# A nanobody against a protease inhibitor I42 family protein

The target was a protease inhibitor I42 family protein from Bacteroidota, possibly a single domain of it.

Target: MRLLIYTLLLLSCLGFSCSNKPAGKSWDSGISPSQTRVIRLTCQPSVEVNTNDSLILRFAERPGRGYNWILATPDTSLTCLKSAGEFRLETVDLDDPEQPVEFRFQAVDEGEEILIFRYLRPWELTKPAFDSCRIAVTIR

Starting nanobody, numbered sequentially along the chain: QVQLVESGGGLVQAGGSLRLSCAASGSISNFRYVGWYRQAPGKQRELVAAIYGGEGFIYADSVKGRFTLSRDNAKNTVYLQMNSLKPEDTAVYYCNVLQGWFYWGQGTQVTVSS

The predicted pose of the binder on its target:
Amino acid sequence: MRLLIYTLLLLSCLGFSCSNKPAGKSWDSGISPSQTRVIRLTCQPSVEVNTNDSLILRFAERPGRGYNWILATPDTSLTCLKSAGEFRLETVDLDDPEQPVEFRFQAVDEGEEILIFRYLRPWELTKPAFDSCRIAVTIR
Amino acid sequence: QVQLVESGGGLVQAGGSLRLSCAASGSISNFRYVGWYRQAPGKQRELVAAIYGGEGFIYADSVKGRFTLSRDNAKNTVYLQMNSLKPEDTAVYYCNVLQGWFYWGQGTQVTVSS
Repeated sequence: MRLLIYTLLLLSCLGFSCSNKPAGKSWDSGISPSQTRVIRLTCQPSVEVNTNDSLILRFAERPGRGYNWILATPDTSLTCLKSAGEFRLETVDLDDPEQPVEFRFQAVDEGEEILIFRYLRPWELTKPAFDSCRIAVTIR
Repeated sequence: QVQLVESGGGLVQAGGSLRLSCAASGSISNFRYVGWYRQAPGKQRELVAAIYGGEGFIYADSVKGRFTLSRDNAKNTVYLQMNSLKPEDTAVYYCNVLQGWFYWGQGTQVTVSS
């Protein structure tokens, strides 16, 4: 069990927005666009990706016990990443196996994003999450 | 993105009944989680009732035996039948679902007069 007790307090970094292009650099300087890639991760503290990359975060959850990973970063705060949805098994296996969930994103602009995921029972929102994951994403 | 519309709130005498509805937009026919929370003035939002999976019904202790949750998957609608209402049930009632994020309705006011 991973305890990420206080990483949510780092959301106050609102001054580090997307589209931060240095004033002294030119888009026409011959810099080639990076090729599109698919970056697959589990929870880790940070990742660097390029504009137009796809980012796929895969977690294990125990939905038979009610535990689901949820995306806690407000969707209105995402400016450099665009959510492409989540992918889960449609039915819950009550025999309590671990099941995968994927959260998929497209990197659409240069900048930095903080992704926060929480692992909890949806009917227990007033209690601390059982686990969480914070990922600092740098998009080049 | 999921939009939720609650309806069925209102003013009722203690001991009365109300039926709340929560209609979801889009083509989501099977939510893994659908629930009702409520918030009274000056209090934190609290669980009322939820459906988890196909048959997992959860009720707050304060509403067990009085409230009944049901689901119409064909209409993407959840109902909360509230019987034997008490002044303590006065609150704004919110439905919510989980799909990546939690999505919440705007709420429906329930007022129970003594």

All structures and binding outcomes here are predictions from modelled interfaces, not measurements.

## CDR3 and the surface around target L71

The first variant combined L98T, Q99K and G100F. Binder L98 had rested on target N68 and I70, Q99 had grazed E86, and G100 had made backbone hydrogen bonds to L71 and E86. With these substitutions, binding was predicted to weaken. K99 formed a salt bridge with target E86 and F100 lay against E86, R88, V101 and F103, while T98 traded N68 for P122. These contacts did not explain the loss.

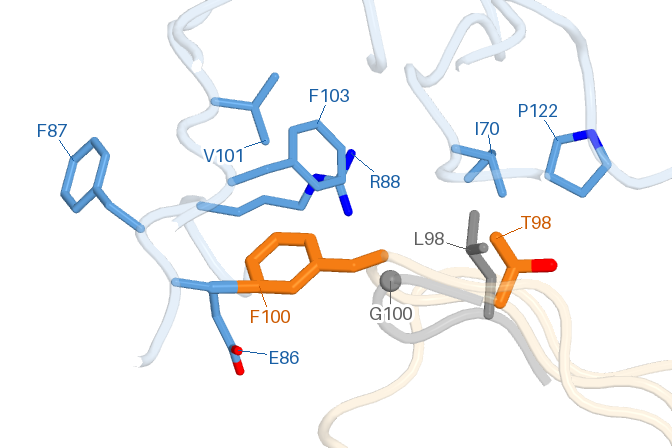
G100F and L98T near target I70, E86, F103 and P122, with old side chains gray, new ones orange and target residues blue. In every panel, a dashed line is a polar contact in that particular model; the description keeps to bonds found in a majority of the models.

G100F was next paired with F102L, replacing a ring that had covered target I70, L120, P122 and L125. This variant was no gain and no loss in predicted binding, so the baseline stood. F100 met target L71, G85, E86 and F103, while L102 kept only I70 and L125. Added and lost packing may have cancelled.

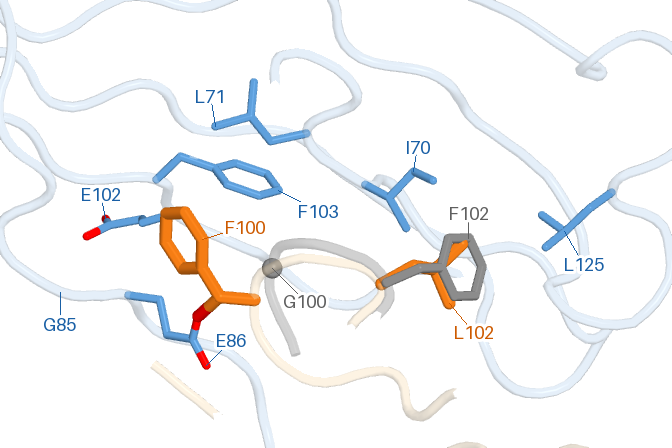
G100F and F102L with target I70, L71, E86, F103 and L125.

Another variant carried Y33F, W101R and F102L. Binder Y33 had leaned on target P122 and W123, and W101 on L71, D75, L78 and S83. The combination likely made a tighter binder and became the baseline. F33 kept the tyrosine's contacts, and L102 again touched I70 and L125. R101 preserved the tryptophan's hydrogen bond to the target T73 backbone and added a salt bridge with D75, a plausible but unisolated source of the gain.

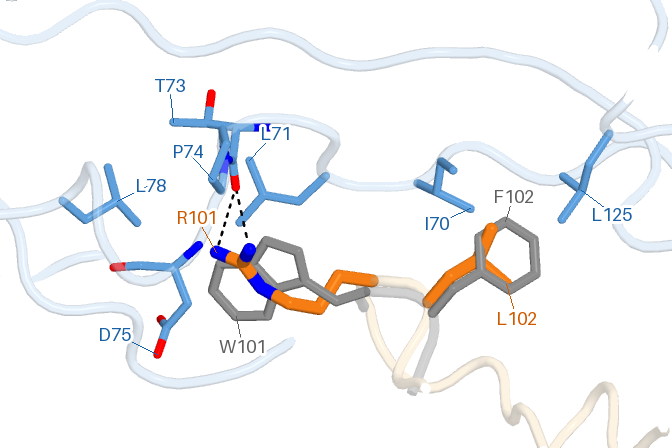
W101R and F102L with target I70, L71, T73, D75 and L125.

L98I and G100W altered the leucine on target N68 and I70 and the glycine bonded to L71 and E86. With both, the target was expected to be held more weakly, and they were set aside. W100 kept the backbone bond to L71 and reached S83, E86 and F103. I98 lost N68 and gained P122. The bulky indole may have fitted awkwardly, though either substitution could have been responsible.

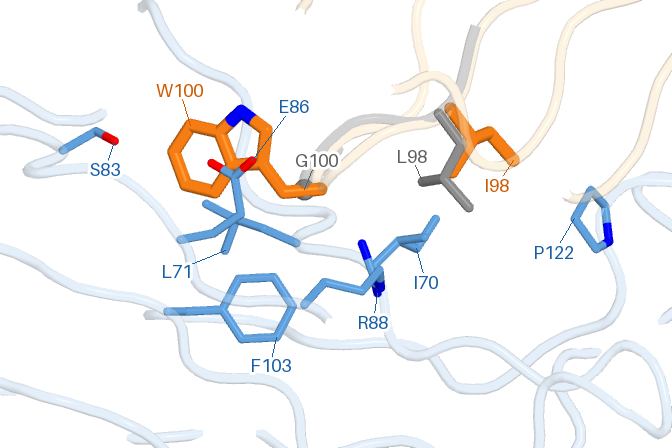
G100W and L98I with target I70, L71, S83, F103 and P122.

## The surfaces at target N68, W123 and D75

Y52N was combined with R101I. In CDR2, Y52 had lain against target P63, G66, P122 and W123, hydrogen bonding to N68 and the P63 backbone, while R101 had paired with D75. Predicted binding weakened sharply. No reliable pose emerged, perhaps because asparagine could not span the tyrosine's site and isoleucine offered no charge.

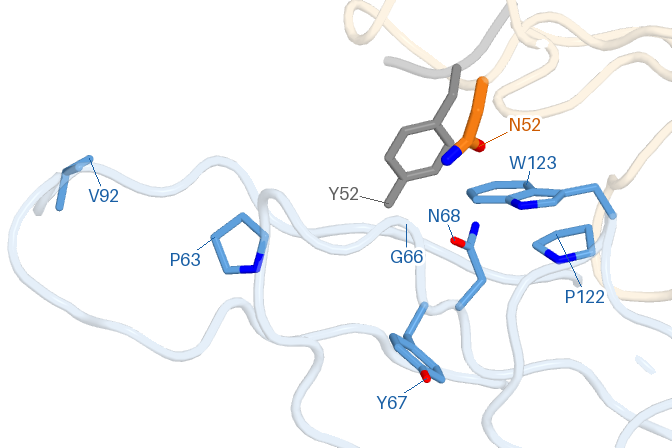
Y52N with target P63, G66, N68, P122 and W123.

F33I, R101G and L102K replaced the binder's contacts with target P122 and W123, with D75, and with I70 and L125, respectively. This variant was dropped, with far poorer predicted binding. Its placement was uncertain, but removing a salt bridge and putting lysine beside nonpolar side chains were both plausible costs.

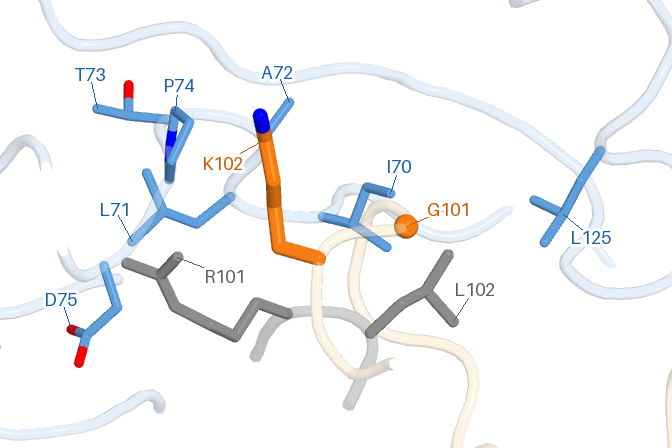
R101G and L102K, laid onto the earlier design's pose, with target I70, L71, D75 and L125.

R32W, F33M and Y52E came together. Binder R32 had formed a salt bridge with target E61 and hydrogen bonds to N68 and the L89 backbone, despite the like charge of R88 nearby. F33 and Y52 had shared P122 and W123. The result was likely a much looser binder and was discarded. The model could not position it with confidence, possibly because the charge pair and both rings had gone at once.

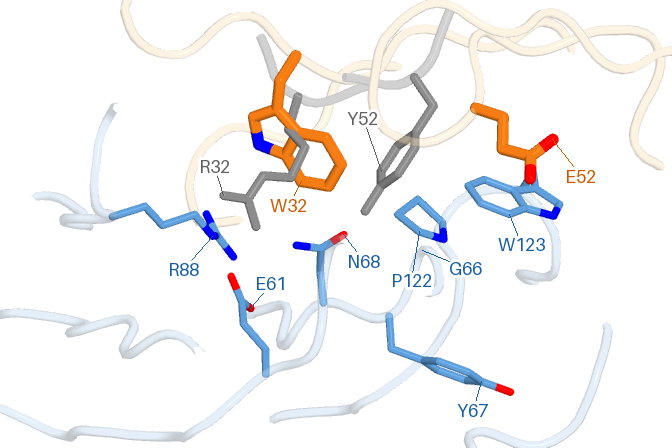
R32W and Y52E with target E61, N68, R88, P122 and W123.

## The loop at target E90 to L94, and CDR3

G56F, at a CDR2 position with no stable target contact, was combined with G100F, where glycine still bonded through its backbone. The target was predicted to be held more tightly, and this became the baseline. F56 reached target L94, and F100 packed against E86 and F103 while keeping the backbone bond to L71. Both rings probably buried extra surface, but G100F had brought no gain in earlier combinations, so it could not be credited alone.

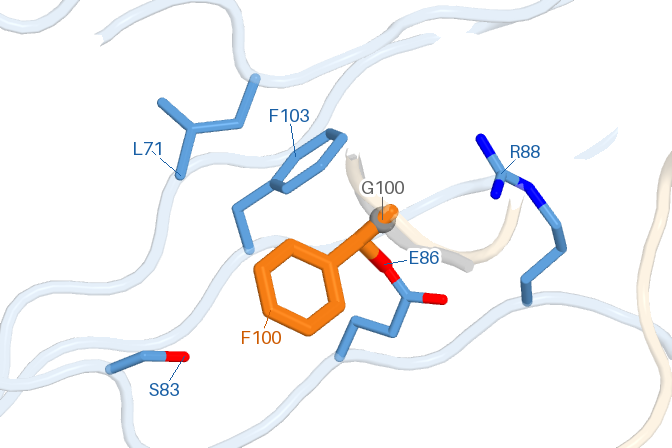
G100F with target L71, S83, E86, R88 and F103.

N30R and R101H changed a CDR1 residue that had brushed target E90 and the arginine paired with D75. Binding was expected to weaken, leaving the baseline in place. R30 gained a salt bridge with E90. H101 kept the packing and the bond to T73 but lost the salt bridge, and binder Q1 lost its hydrogen bond to D75. A mostly neutral histidine probably suited that acidic site less well.

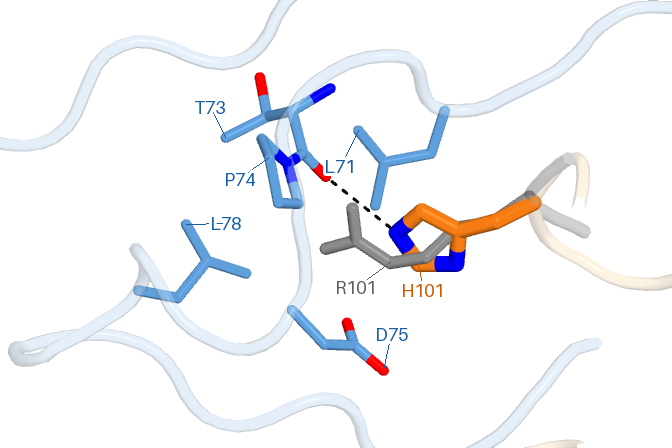
R101H with target L71, T73, P74, D75 and L78.

## The target's P122 to L125 loop and its neighbours

Y52D, Q99G and L102F replaced the broadly engaged tyrosine, a glutamine whose backbone now bonded to target R88, and the leucine on I70 and L125. Predicted binding was far worse, and the variant was dropped. F102 regained target P122, but G99 lost the R88 bond, D52 touched only W123, and framework Y37 lost its hold on W123. A short, charged side chain at 52 probably left much of the tyrosine's site empty.

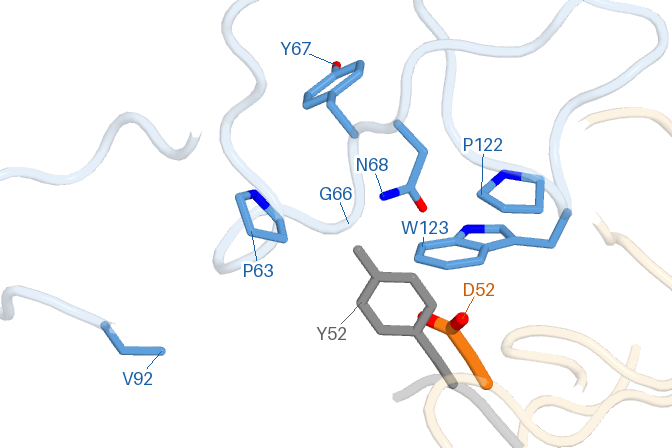
Y52D with target P63, G66, N68, V92, P122 and W123.

F33R and R101L exchanged the ring on target P122 and W123 and the partner of D75. They likely made a far looser binder and were not kept. No dependable pose was found. Presumably a charge suited the nonpolar site poorly, leucine suited the acidic site poorly, or both.

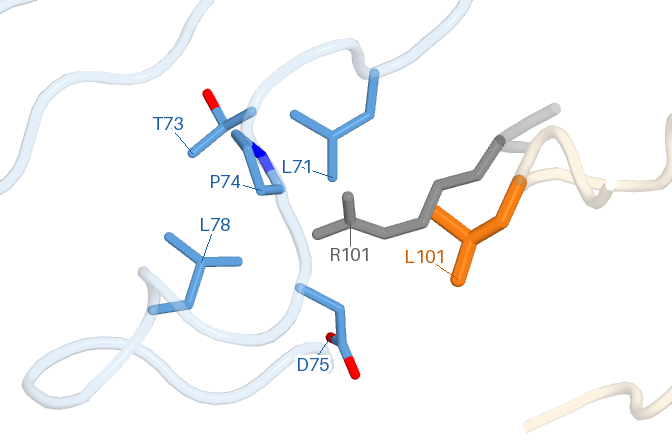
R101L, laid onto the earlier design's pose, with target L71, T73 and D75.

## The target strands at L71 and E86

G53D and F100P changed a glycine skimming target V92 and the phenylalanine on E86 and F103. The target was expected to be held more weakly, so neither was adopted. D53 packed on V92 and R101 gained a salt bridge with E86, but P100 lost F103 and the backbone bond to L71. Proline has no amide hydrogen and restricts the backbone, which may have disrupted that pairing.

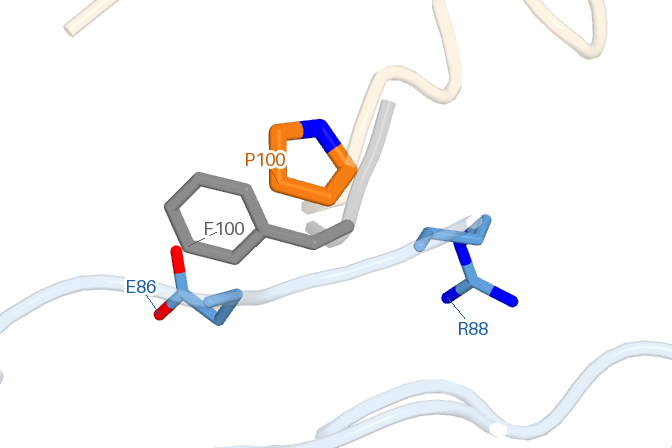
F100P with target E86 and R88, the old binder laid onto the new pose.

G53N and G54R, at glycines with little or no target contact, accompanied Q99K, at the backbone link to target R88. Predicted binding was essentially unchanged, as was the baseline. N53 met V92, which binder Y52 no longer touched, R54 found no lasting partner, and K99 kept the backbone bond. The added charges apparently had little to pair with.

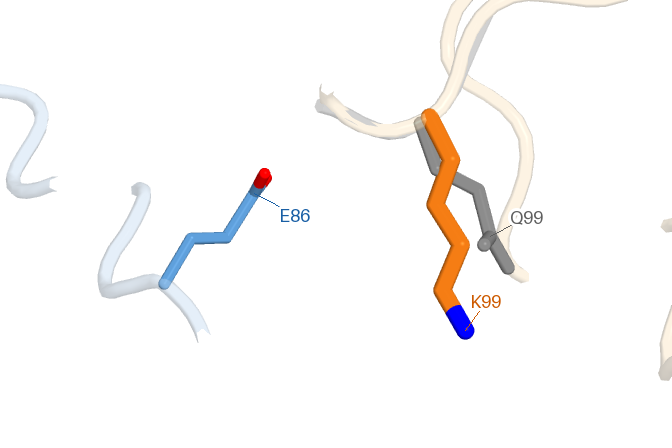
Q99K with target E86.

L98T, Q99H and L102V were then combined. Binder L98 had touched target N68, I70 and P122, Q99 had bonded to R88, and L102 had covered I70 and L125. This variant was predicted to bind better and was kept as the baseline. T98 retained only P122, V102 only L125, and H99 the backbone bond. Such reduced packing did not explain the gain, although F100 now also reached F87, R88 and V101, suggesting that the loop had settled differently.

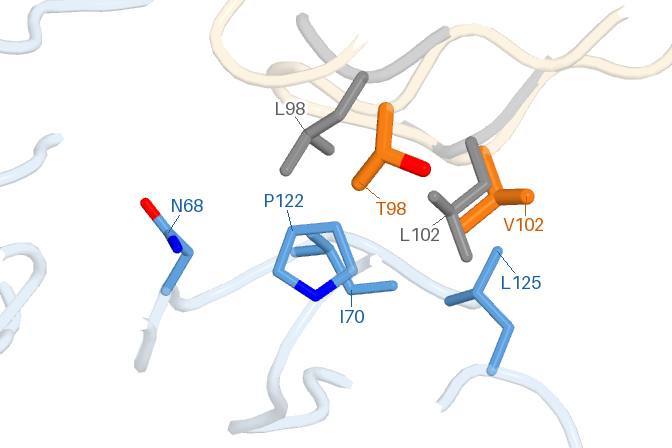
L98T and L102V with target N68, I70, P122 and L125.

Y52D was paired with F100M, replacing the tyrosine between target N68 and W123 and the ring spread over E86, F87, R88, V101 and F103. This likely gave a much looser binder and was rejected. D52 again touched only W123, M100 packed only on E86 and F103, and binder R32 lost its salt bridge with E61. Both heavily weakened variants containing D52 pointed to the tyrosine's importance, without isolating it.

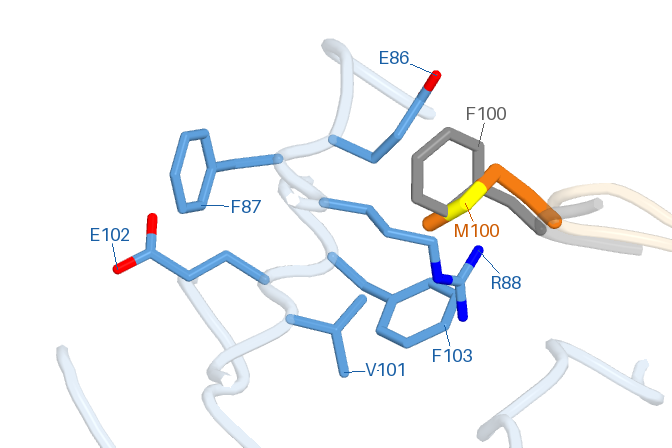
F100M with target E86, F87, R88, V101 and F103.

F56M, N96F and F100Y altered the ring on target L94, an asparagine barely reaching L125, and the ring on F103. The target was predicted to be held far more weakly, and the baseline stood. M56 lost L94, and F96 packed on L125 while binder T98 lost P122. Y100 kept the phenylalanine's contacts and added a hydrogen bond to the R88 backbone. Lost packing or crowding by F96 may have contributed, but the size of the drop was not explained.

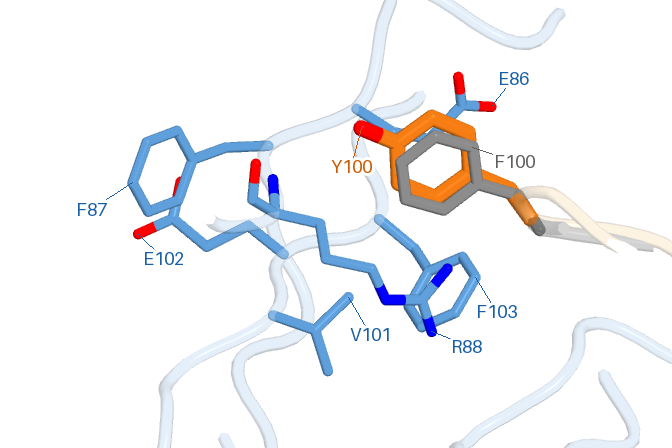
F100Y with target E86, F87, R88, V101 and F103.

## What the target asks of a binder

The best design carried Y33F, G56F, L98T, Q99H, G100F, W101R and F102V. Its modelled interface was confident, and its predicted binding was far better than at the start.

Its sequence: QVQLVESGGGLVQAGGSLRLSCAASGSISNFRFVGWYRQAPGKQRELVAAIYGGEFFIYADSVKGRFTLSRDNAKNTVYLQMNSLKPEDTAVYYCNVTHFRVYWGQGTQVTVSS

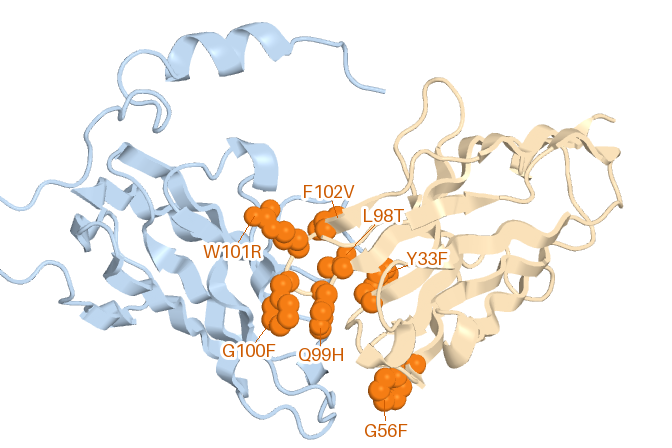
The final complex, with the target pale blue, the binder pale orange and side chains that differ from the start as orange spheres.

The predictions favored aromatic rings at binder positions 33 and 52 against target P122 and W123, with Y52 also hydrogen bonding to N68 and P63. The unvaried Y37, L47, I58 and W104 completed the enclosure of W123 and L125. Arginines at 32 and 101 supplied partners for target E61 and D75. Phenylalanine was favored at 56, against L94, and at 100, where it covered F103 while its backbone paired with L71. Smaller side chains sufficed at 98 and 102, and position 99 bonded mainly through its backbone.

The predictions argued against short polar or acidic residues at 52, nonaromatic ones at 33, losing the arginine at 101, and proline at 100. An extra salt bridge did not guarantee a gain. Because every substitution came with others, these preferences remained inferences from combinations.